# Side-chain swaps in a minibinder against CyaY

The target is the iron donor protein CyaY from Acidobacteriota.

Target sequence: MDEQEFKSRADEALQEICEAVNEAAEDYEGFEADFSSGALAVEFDAPPAKFVVSPNTPVRQVWVSAHTRSFKLDWNAEREEFVFAETNQTLLELIEWAIGKQIGREVVL

Starting binder sequence: SVAEIIQLLIFYARMAIELIEIYLRDGTITPRSLADFLRHIANEMRKTLRELEEDIEEEERRRRNQ

Here is the predicted structure of the unmutated complex.
């Protein structure tokens, strides 16, 4: 995938996730998302935590920092999603899991 | 917490290091692309460091009020 296509796909994905997280935050409370400068941050109140989703454009990967771990997601052209190969989760599914673990409840984005 | 912010700094540092290693090893990353991305990482690390400084200042204020 070329650089322009990667940037477009990553930007779209992060915008969509930001909107989904902030919509969910109306129901679950205690977190919010911000998408700025090309990166998504999800911040939690209690206990305090911060997840970051950052495109790594030169290698065509989306990187996630959550729960003291790093996750590297590759574009899957067949699924048209960024996918974490180790668990086969899409980016949205990974963020959904990460938020759910943080707040101790199942979260649907 | 300070530990979580330090972990985030490590996250960004790892991105930068891995990218530099790929650039040096096989040249698939152009100098322009590397420079632009390193600038992006530097900006994110500055924001993260500012958050660390705010947490330190808040902790110092709490200790003075004991």
């Amino acid at each position: 995938m070329d650089e322009q296509e990667f940037k477009s796909r990553a930007d779209e994905a992060l915008q969509e996730i930001c909107e989904a997280v902030n919509e969910a935050a109306e129901d679950y409370e205690g977190f919010e998302a911000d998408f700025s400068s090309g990166a998504l941050a999800v911040e939690f109140d209690a206990p305090p935590a911060k997840f970051v989703v950052s495109p790594n454009t030169p290698v065509r990967q989306v990187w996630v920092s959550a729960h003291t771990r790093s996750f590297k997601l590759d574009w899957n052209a067949e699924r048209e999603e960024f996918v974490f190969a180790e668990t086969n989760q899409t980016l949205l599914e990974l963020i959904e899991w990460a938020i759910g673990k943080q707040i101790g409840r199942e979260v649907v984005l | 917490s300070v530990a979580e912010i330090i972990q985030l700094l490590i996250f960004y540092a790892r991105m930068a290091i891995e990218l530099i290693e790929i650039y040096l090893r096989d040249g698939t990353i152009t100098p322009r692309s590397l420079a632009d991305f390193l600038r992006h990482i530097a900006n994110e690390m500055r924001k993260t460091l500012r958050e660390l400084e705010e947490d330190i200042e808040e902790e110092e204020r709490r200790r003075r009020n004991q």

All structures and binding effects described here are computed predictions, not measurements.

## 1. F11Y

Following F11Y, in the binder's first helix, the target is predicted to be bound about as well as by the starting design, our initial baseline. Phe11 lies against the target's strand residues Trp63, Val64, Ser65 and Ser70. Tyrosine gives up Ser70 but hydrogen-bonds to the target's Ser54 and the backbone of Trp63. These bonds may only repay the cost of taking a hydroxyl out of water. Phe11 stays.

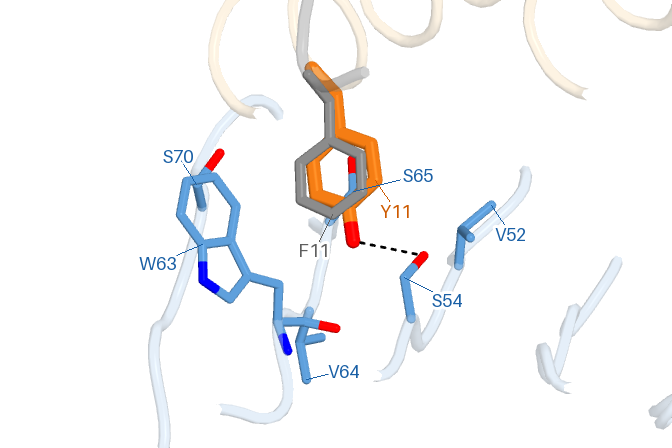
F11Y, with the old side chain gray, the new one orange and target residues, including Ser54 and Trp63, blue. Here and below, any dashes link polar atoms that lie close in one sampled model; some don't hold up in repeat predictions, and the text doesn't count them.

## 2. Q7M

With Q7M, also in the first helix, predicted binding is essentially unaffected. Glutamine and methionine both rest against Thr68 in a target loop. The more hydrophobic side chain finds no additional partner, and the baseline stands.

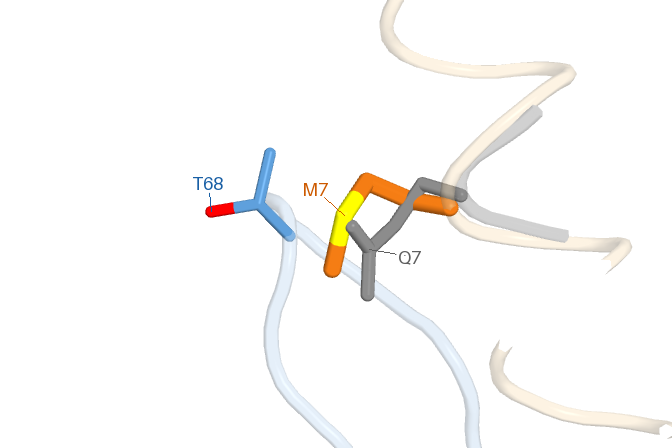
Q7M beside target Thr68.

## 3. S33D

Introduced into the binder's second helix, S33D leaves the expected affinity about the same. Ser33 only grazes the target's Glu3 and Pro58. Aspartate puts a negative charge near Glu3, but water may screen the repulsion at so loose a contact. Serine is retained.

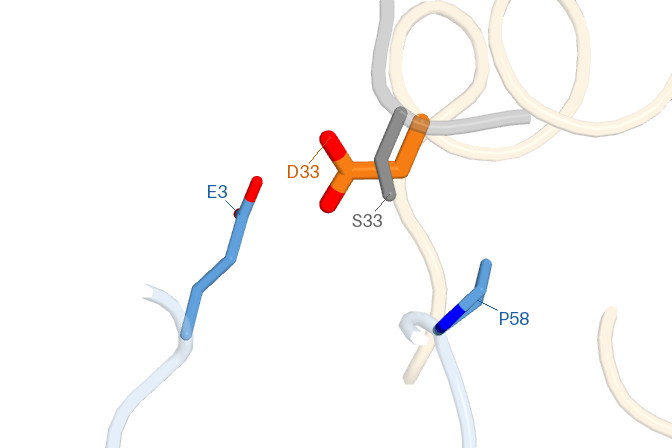
S33D with target Glu3 and Pro58.

## 4. K47N

After K47N, in the second helix, the mutant is predicted to hold the target about as well as the baseline does. Lys47 makes only glancing contact with the target's loop residue Ser37, and the shorter asparagine has no lasting partner on the target. There is apparently little to lose, and Lys47 stays.

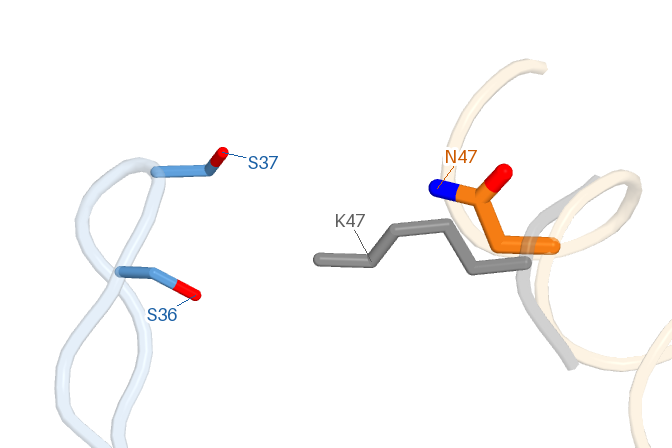
K47N near target Ser36 and Ser37.

## 5. L19T

With L19T, in the first helix, predicted binding improves greatly. Leu19 leans on Pro58 in a target helix. Threonine preserves that contact and adds a hydrogen bond to the target's Asn56, which a leucine side chain cannot make.

Elsewhere, binder Tyr12 now meets target Val52, binder Met15 reaches target Ser54, and binder Ser33 hydrogen-bonds to target Glu3. A smaller side chain bearing both a methyl and a hydroxyl plausibly suits this partly polar site and lets both helices settle more closely. This mutant becomes the baseline.

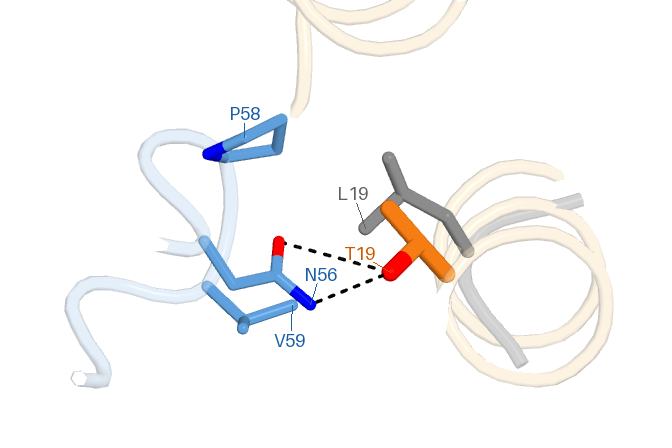
L19T with target Asn56, Pro58 and Val59.

## 6. H40F

Placed in the second helix, H40F roughly conserves the computed affinity. His40 touches the target's Gly38 and hydrogen-bonds to its Ser54, whereas phenylalanine lies against target Pro55 instead. The new nonpolar contact seems to offset what is lost. The swap is not carried forward.

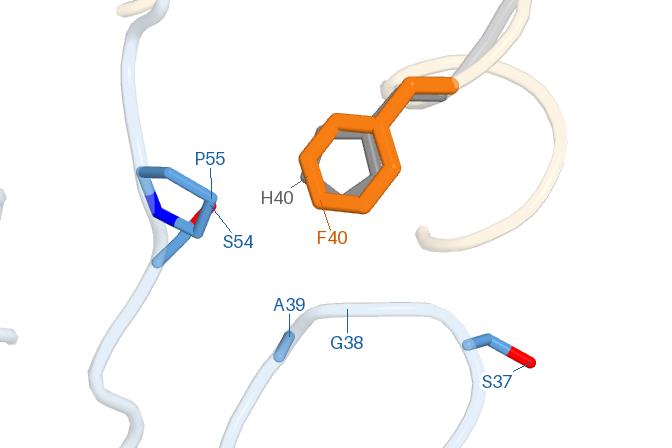
H40F among target Gly38, Ser54 and Pro55.

## 7. F37W

Following F37W, in the second helix, the target is expected to be bound less well than by the baseline. Tryptophan keeps the contacts of Phe37 with target Asn56 and Pro58 and adds a hydrogen bond to the backbone of target Pro55. Binder Glu4 also gains target Ala49.

However, binder His40 loses the target's Gly38 and Ser54, and binder Tyr12 leaves its Val52. The larger ring may shift the binder enough that the disturbance outweighs the new bond. Phe37 is kept.

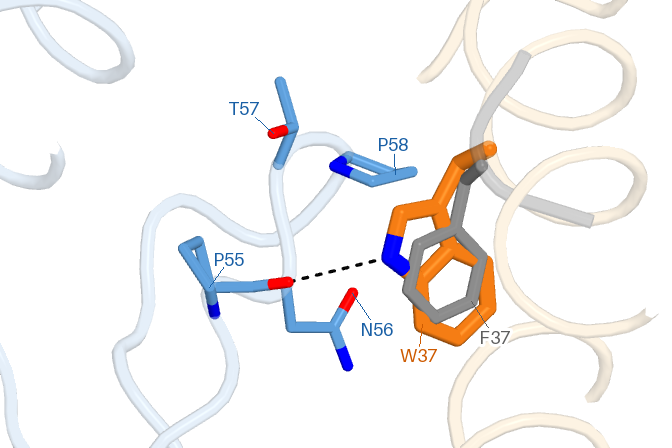
F37W beside target Pro55, Asn56 and Pro58.

## 8. F11Q

With F11Q, predicted binding suffers severely. The phenyl ring spans the target's Trp63, Val64, Ser65 and Ser70, while glutamine holds only Ser65, to which it hydrogen-bonds. Binder Met15 also loses target Asn56, and binder Ser33 its bond to target Glu3. New contacts, such as binder Ile22 with target Trp63, do not compensate. A flexible polar amide appears poorly suited to the surface the ring covers, and the baseline is unchanged.

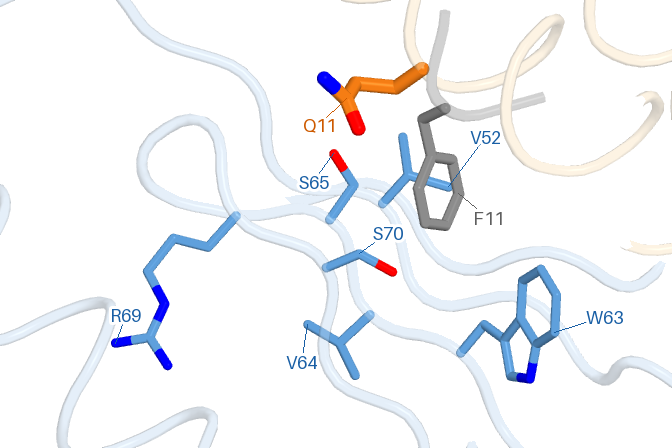
F11Q with target Trp63, Val64, Ser65 and Ser70.

## 9. M15Y

Introduced into the first helix, M15Y gives a far lower modelled affinity. Met15 fits against the target's Ser54, Asn56 and Trp63. Of these, tyrosine retains only Trp63, although it hydrogen-bonds to the backbone of target Val64. On the second helix, His40 and Lys47 lose their respective contacts with target Gly38 and Ser37. Methionine can probably bend into a space that a rigid ring cannot, and it stays.

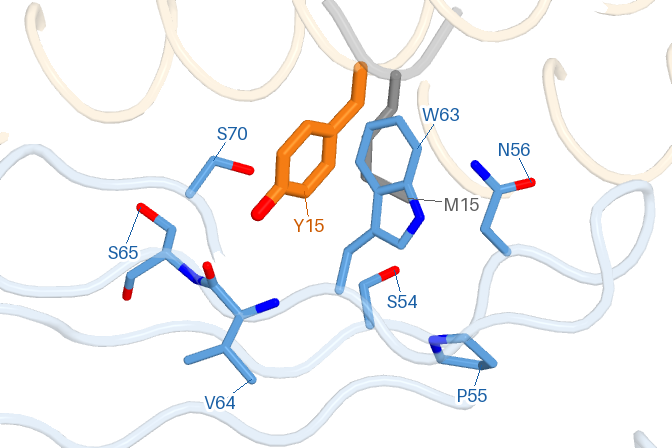
M15Y among target Ser54, Asn56, Trp63 and Val64.

## 10. R14T

After R14T, in the first helix, the target is predicted to be held about as firmly as by the baseline. Arg14 merely brushes the target's Trp63 and Ser70. Threonine makes steadier contact with Trp63, but seemingly too little to matter, so arginine remains.

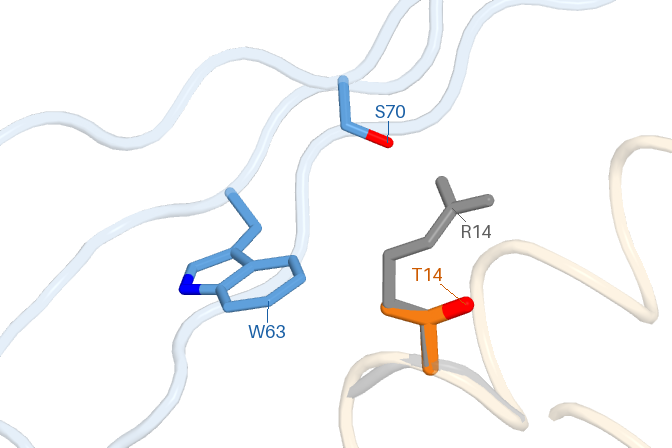
R14T near target Trp63 and Ser70.

## 11. F37Y

With F37Y, computed binding weakens sharply. Tyrosine touches the same target residues as phenylalanine, Asn56 and Pro58, so the local contacts do not explain the drop. Farther away, the binder's Tyr12, Ser33 and His40 lose the target's Val52, Glu3 and Gly38, respectively. Together with F37W, this suggests that the site has little room for anything larger than phenylalanine, which is retained.

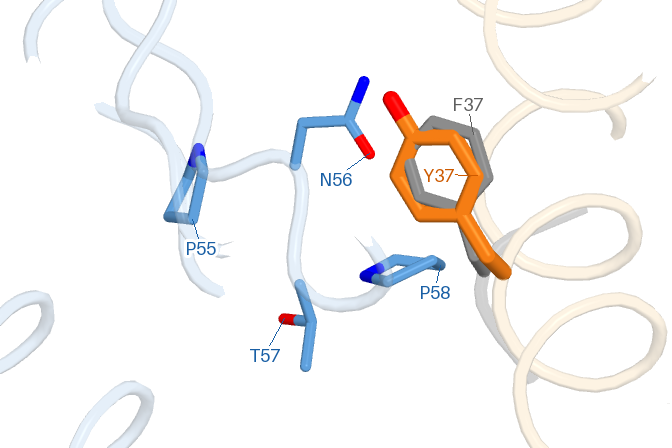
F37Y beside target Asn56 and Pro58.

## 12. F37N

Introduced at the same position, F37N gives a predicted affinity close to the baseline's. Asparagine still touches target Pro58 and now hydrogen-bonds to target Asn56. Binder Gln7 gains target Thr68, while the binder's Tyr12 and Met15 lose target Val52 and Ser54, respectively. A ring thus appears dispensable here when a smaller side chain finds a polar partner. With no net gain, Phe37 stays.

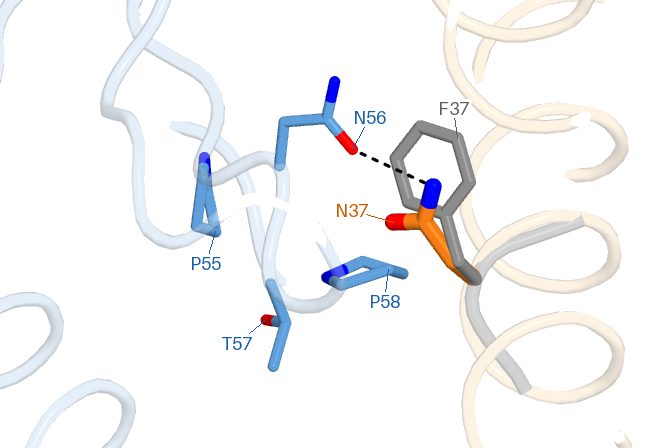
F37N with target Asn56 and Pro58.

## 13. F11S

Following F11S, the target is predicted to be bound more weakly than by the baseline. Serine exchanges the ring's broad contact with the target strands for a hydrogen bond to target Ser65. As with glutamine, binder Met15 parts from target Asn56 and binder Ser33 from target Glu3. Binder Glu4 gains the target's Pro48 and Ala49, but not to any net benefit. A polar group aimed at Ser65 again seems a poor exchange, and the swap is dropped.

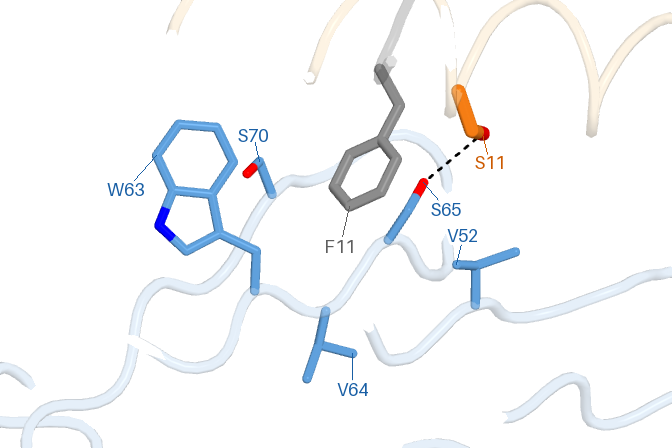
F11S with target Trp63, Val64 and Ser65.

## 14. F11W

With F11W, modelled binding is largely unaffected. Tryptophan covers the target's Trp63, Val64 and Ser65, extends to its Val52 and hydrogen-bonds to its Ser70. Meanwhile, binder Tyr12 loses Val52, and binder Met15 loses target Ser54 and Asn56. The larger ring seems to gain about as much as it costs its neighbors, and the baseline keeps Phe11.

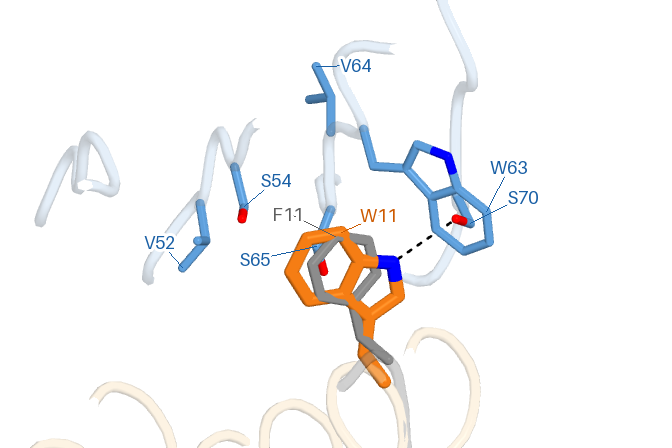
F11W among target Val52, Trp63, Ser65 and Ser70.

## 15. E4R

Placed near the start of the first helix, E4R leaves the expected affinity much as it is. Glu4 only skims the target's Pro48 and Ala49, and arginine is just as loosely associated with these and with target Lys50. Reversing the charge probably matters little because neither side chain engages the surface. The swap is not kept.

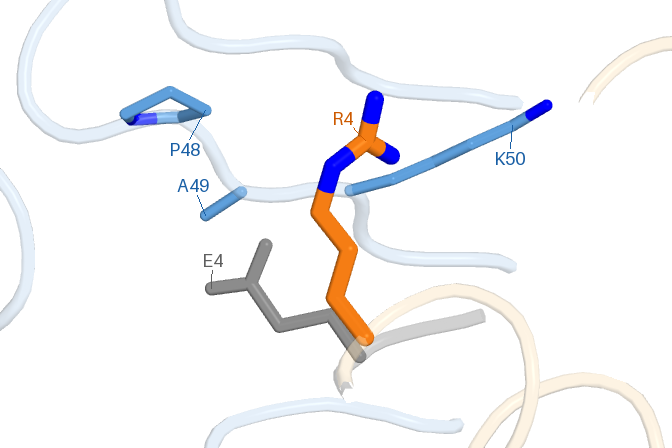
E4R near target Pro48, Ala49 and Lys50.

## 16. E4V

Following E4V, the target is predicted to be bound better than by the baseline. Where glutamate hardly makes contact, valine sits against the target's strand residues Ala49 and Lys50. Binder Phe11 also gains target Val52, and binder Glu51 no longer lies close to the like-charged target Glu43.

Since arginine also removes the negative charge, without benefit, the likely advantage is valine's compact, nonpolar shape, which suits an alanine methyl and the hydrocarbon stem of a lysine. Val4 joins Thr19 in the baseline.

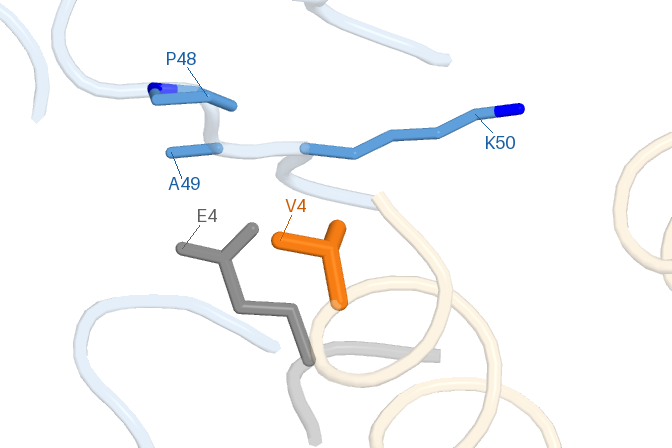
E4V beside target Pro48, Ala49 and Lys50.

## 17. F11Y

With F11Y, now made alongside Val4 and Thr19, predicted binding suffers. Tyrosine keeps the ring's contacts and again hydrogen-bonds to the target's Ser54 and Trp63 backbone. However, binder Tyr12 loses target Val52 and binder Ser33 loses its bond to target Glu3, although binder Asp36 also escapes that residue's like charge.

The lost Tyr12 and Ser33 contacts both date from L19T, which may explain why the same swap is neutral in the starting design. Phe11 stays.

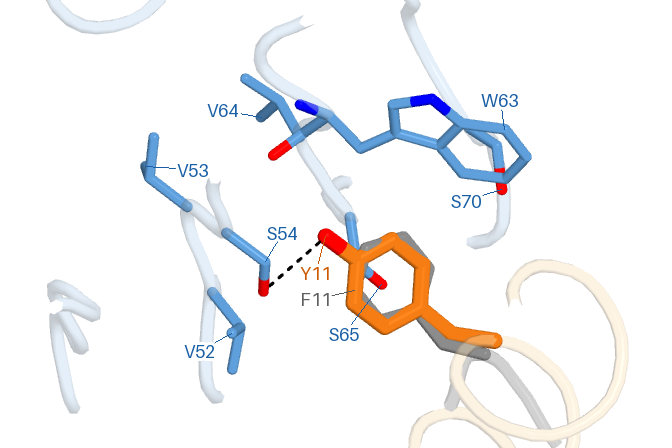
F11Y among target Val52, Ser54 and Trp63.

## 18. L8V

Introduced into the first helix, L8V improves the computed affinity. Leucine and valine both contact the target's strand residues Lys50 and Val52, and the only change elsewhere returns binder Glu51 to the vicinity of the like-charged target Glu43. The contacts therefore do not explain the gain, though a shorter side chain may fit more comfortably. Val8 is carried into the baseline.

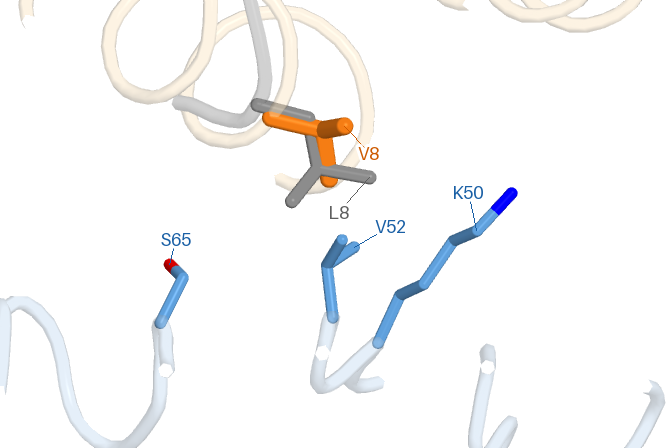
L8V with target Lys50 and Val52.

## 19. F11A

After F11A, the target is expected to be bound about as well as by the baseline. Phe11 covers the target's Val52, Trp63, Val64 and Ser65, whereas alanine scarcely reaches Val52 and Ser65. Binder Met15 loses target Ser54 and Asn56, and binder Ser33 loses target Glu3, while binder Ile22 gains target Trp63.

The contacts do not account for this tolerance. Alanine may avoid a penalty paid by polar glutamine and serine, or Val4 and Val8 may make the ring less necessary; these mutants cannot separate the possibilities. Phe11 is retained.

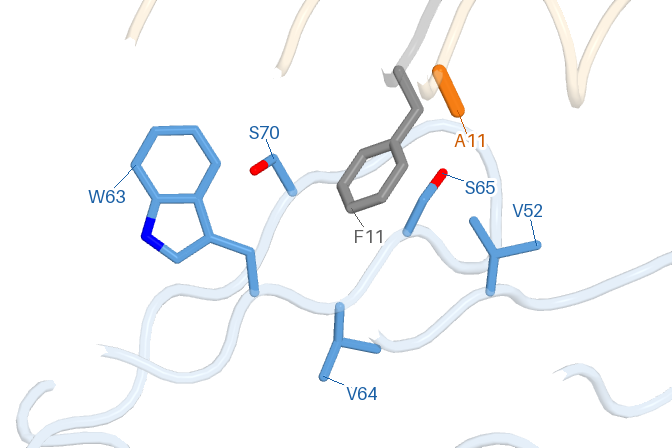
F11A with target Val52, Trp63 and Ser65.

## What CyaY wants from a binder

The best design of the series combines E4V, L8V and L19T. It is predicted to bind far better than the starting design, and its interface is modelled with confidence.

Final binder sequence: SVAVIIQVLIFYARMAIETIEIYLRDGTITPRSLADFLRHIANEMRKTLRELEEDIEEEERRRRNQ

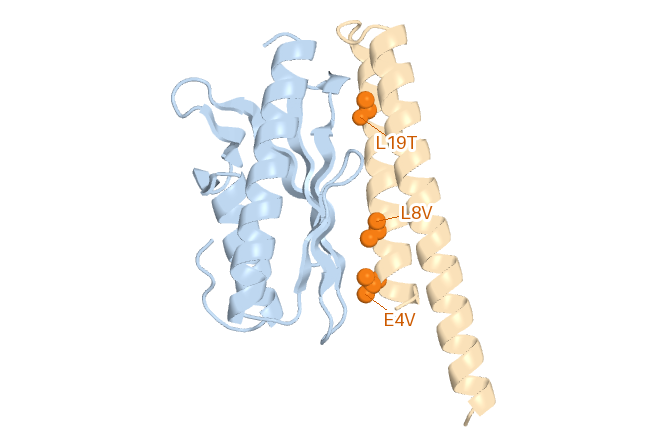
The final complex, with the target pale blue, the binder pale orange and the side chains of Val4, Val8 and Thr19 as orange spheres.

The predictions favor compact side chains at key points along the binder's first helix. Valines at positions 4 and 8 suit the target strand bearing Ala49, Lys50 and Val52. Threonine at position 19, which gives the largest predicted gain, touches target Pro58 while hydrogen-bonding to target Asn56. Between them, flexible Met15 is strongly preferred to tyrosine, and Phe11 covers the target's Val52 and Trp63 through Ser65. Tryptophan and alanine are each tolerated at position 11 in the baseline where they are tried, whereas glutamine and serine are disfavored, as is tyrosine once Val4 and Thr19 are present.

On the second helix, the predictions favor phenylalanine or asparagine at position 37, facing target Asn56 and Pro58, over the larger tyrosine and tryptophan. The swaps tried at binder positions 7, 14, 33, 40 and 47 matter little. Modelled salt bridges join binder Glu18 to target Lys72 and binder Glu51 to target Lys50, but their contribution is untested. Overall, the predictions favor avoiding extra bulk at positions 15 and 37, and passing over a new hydrogen bond when it comes at the expense of contacts across the rest of the interface.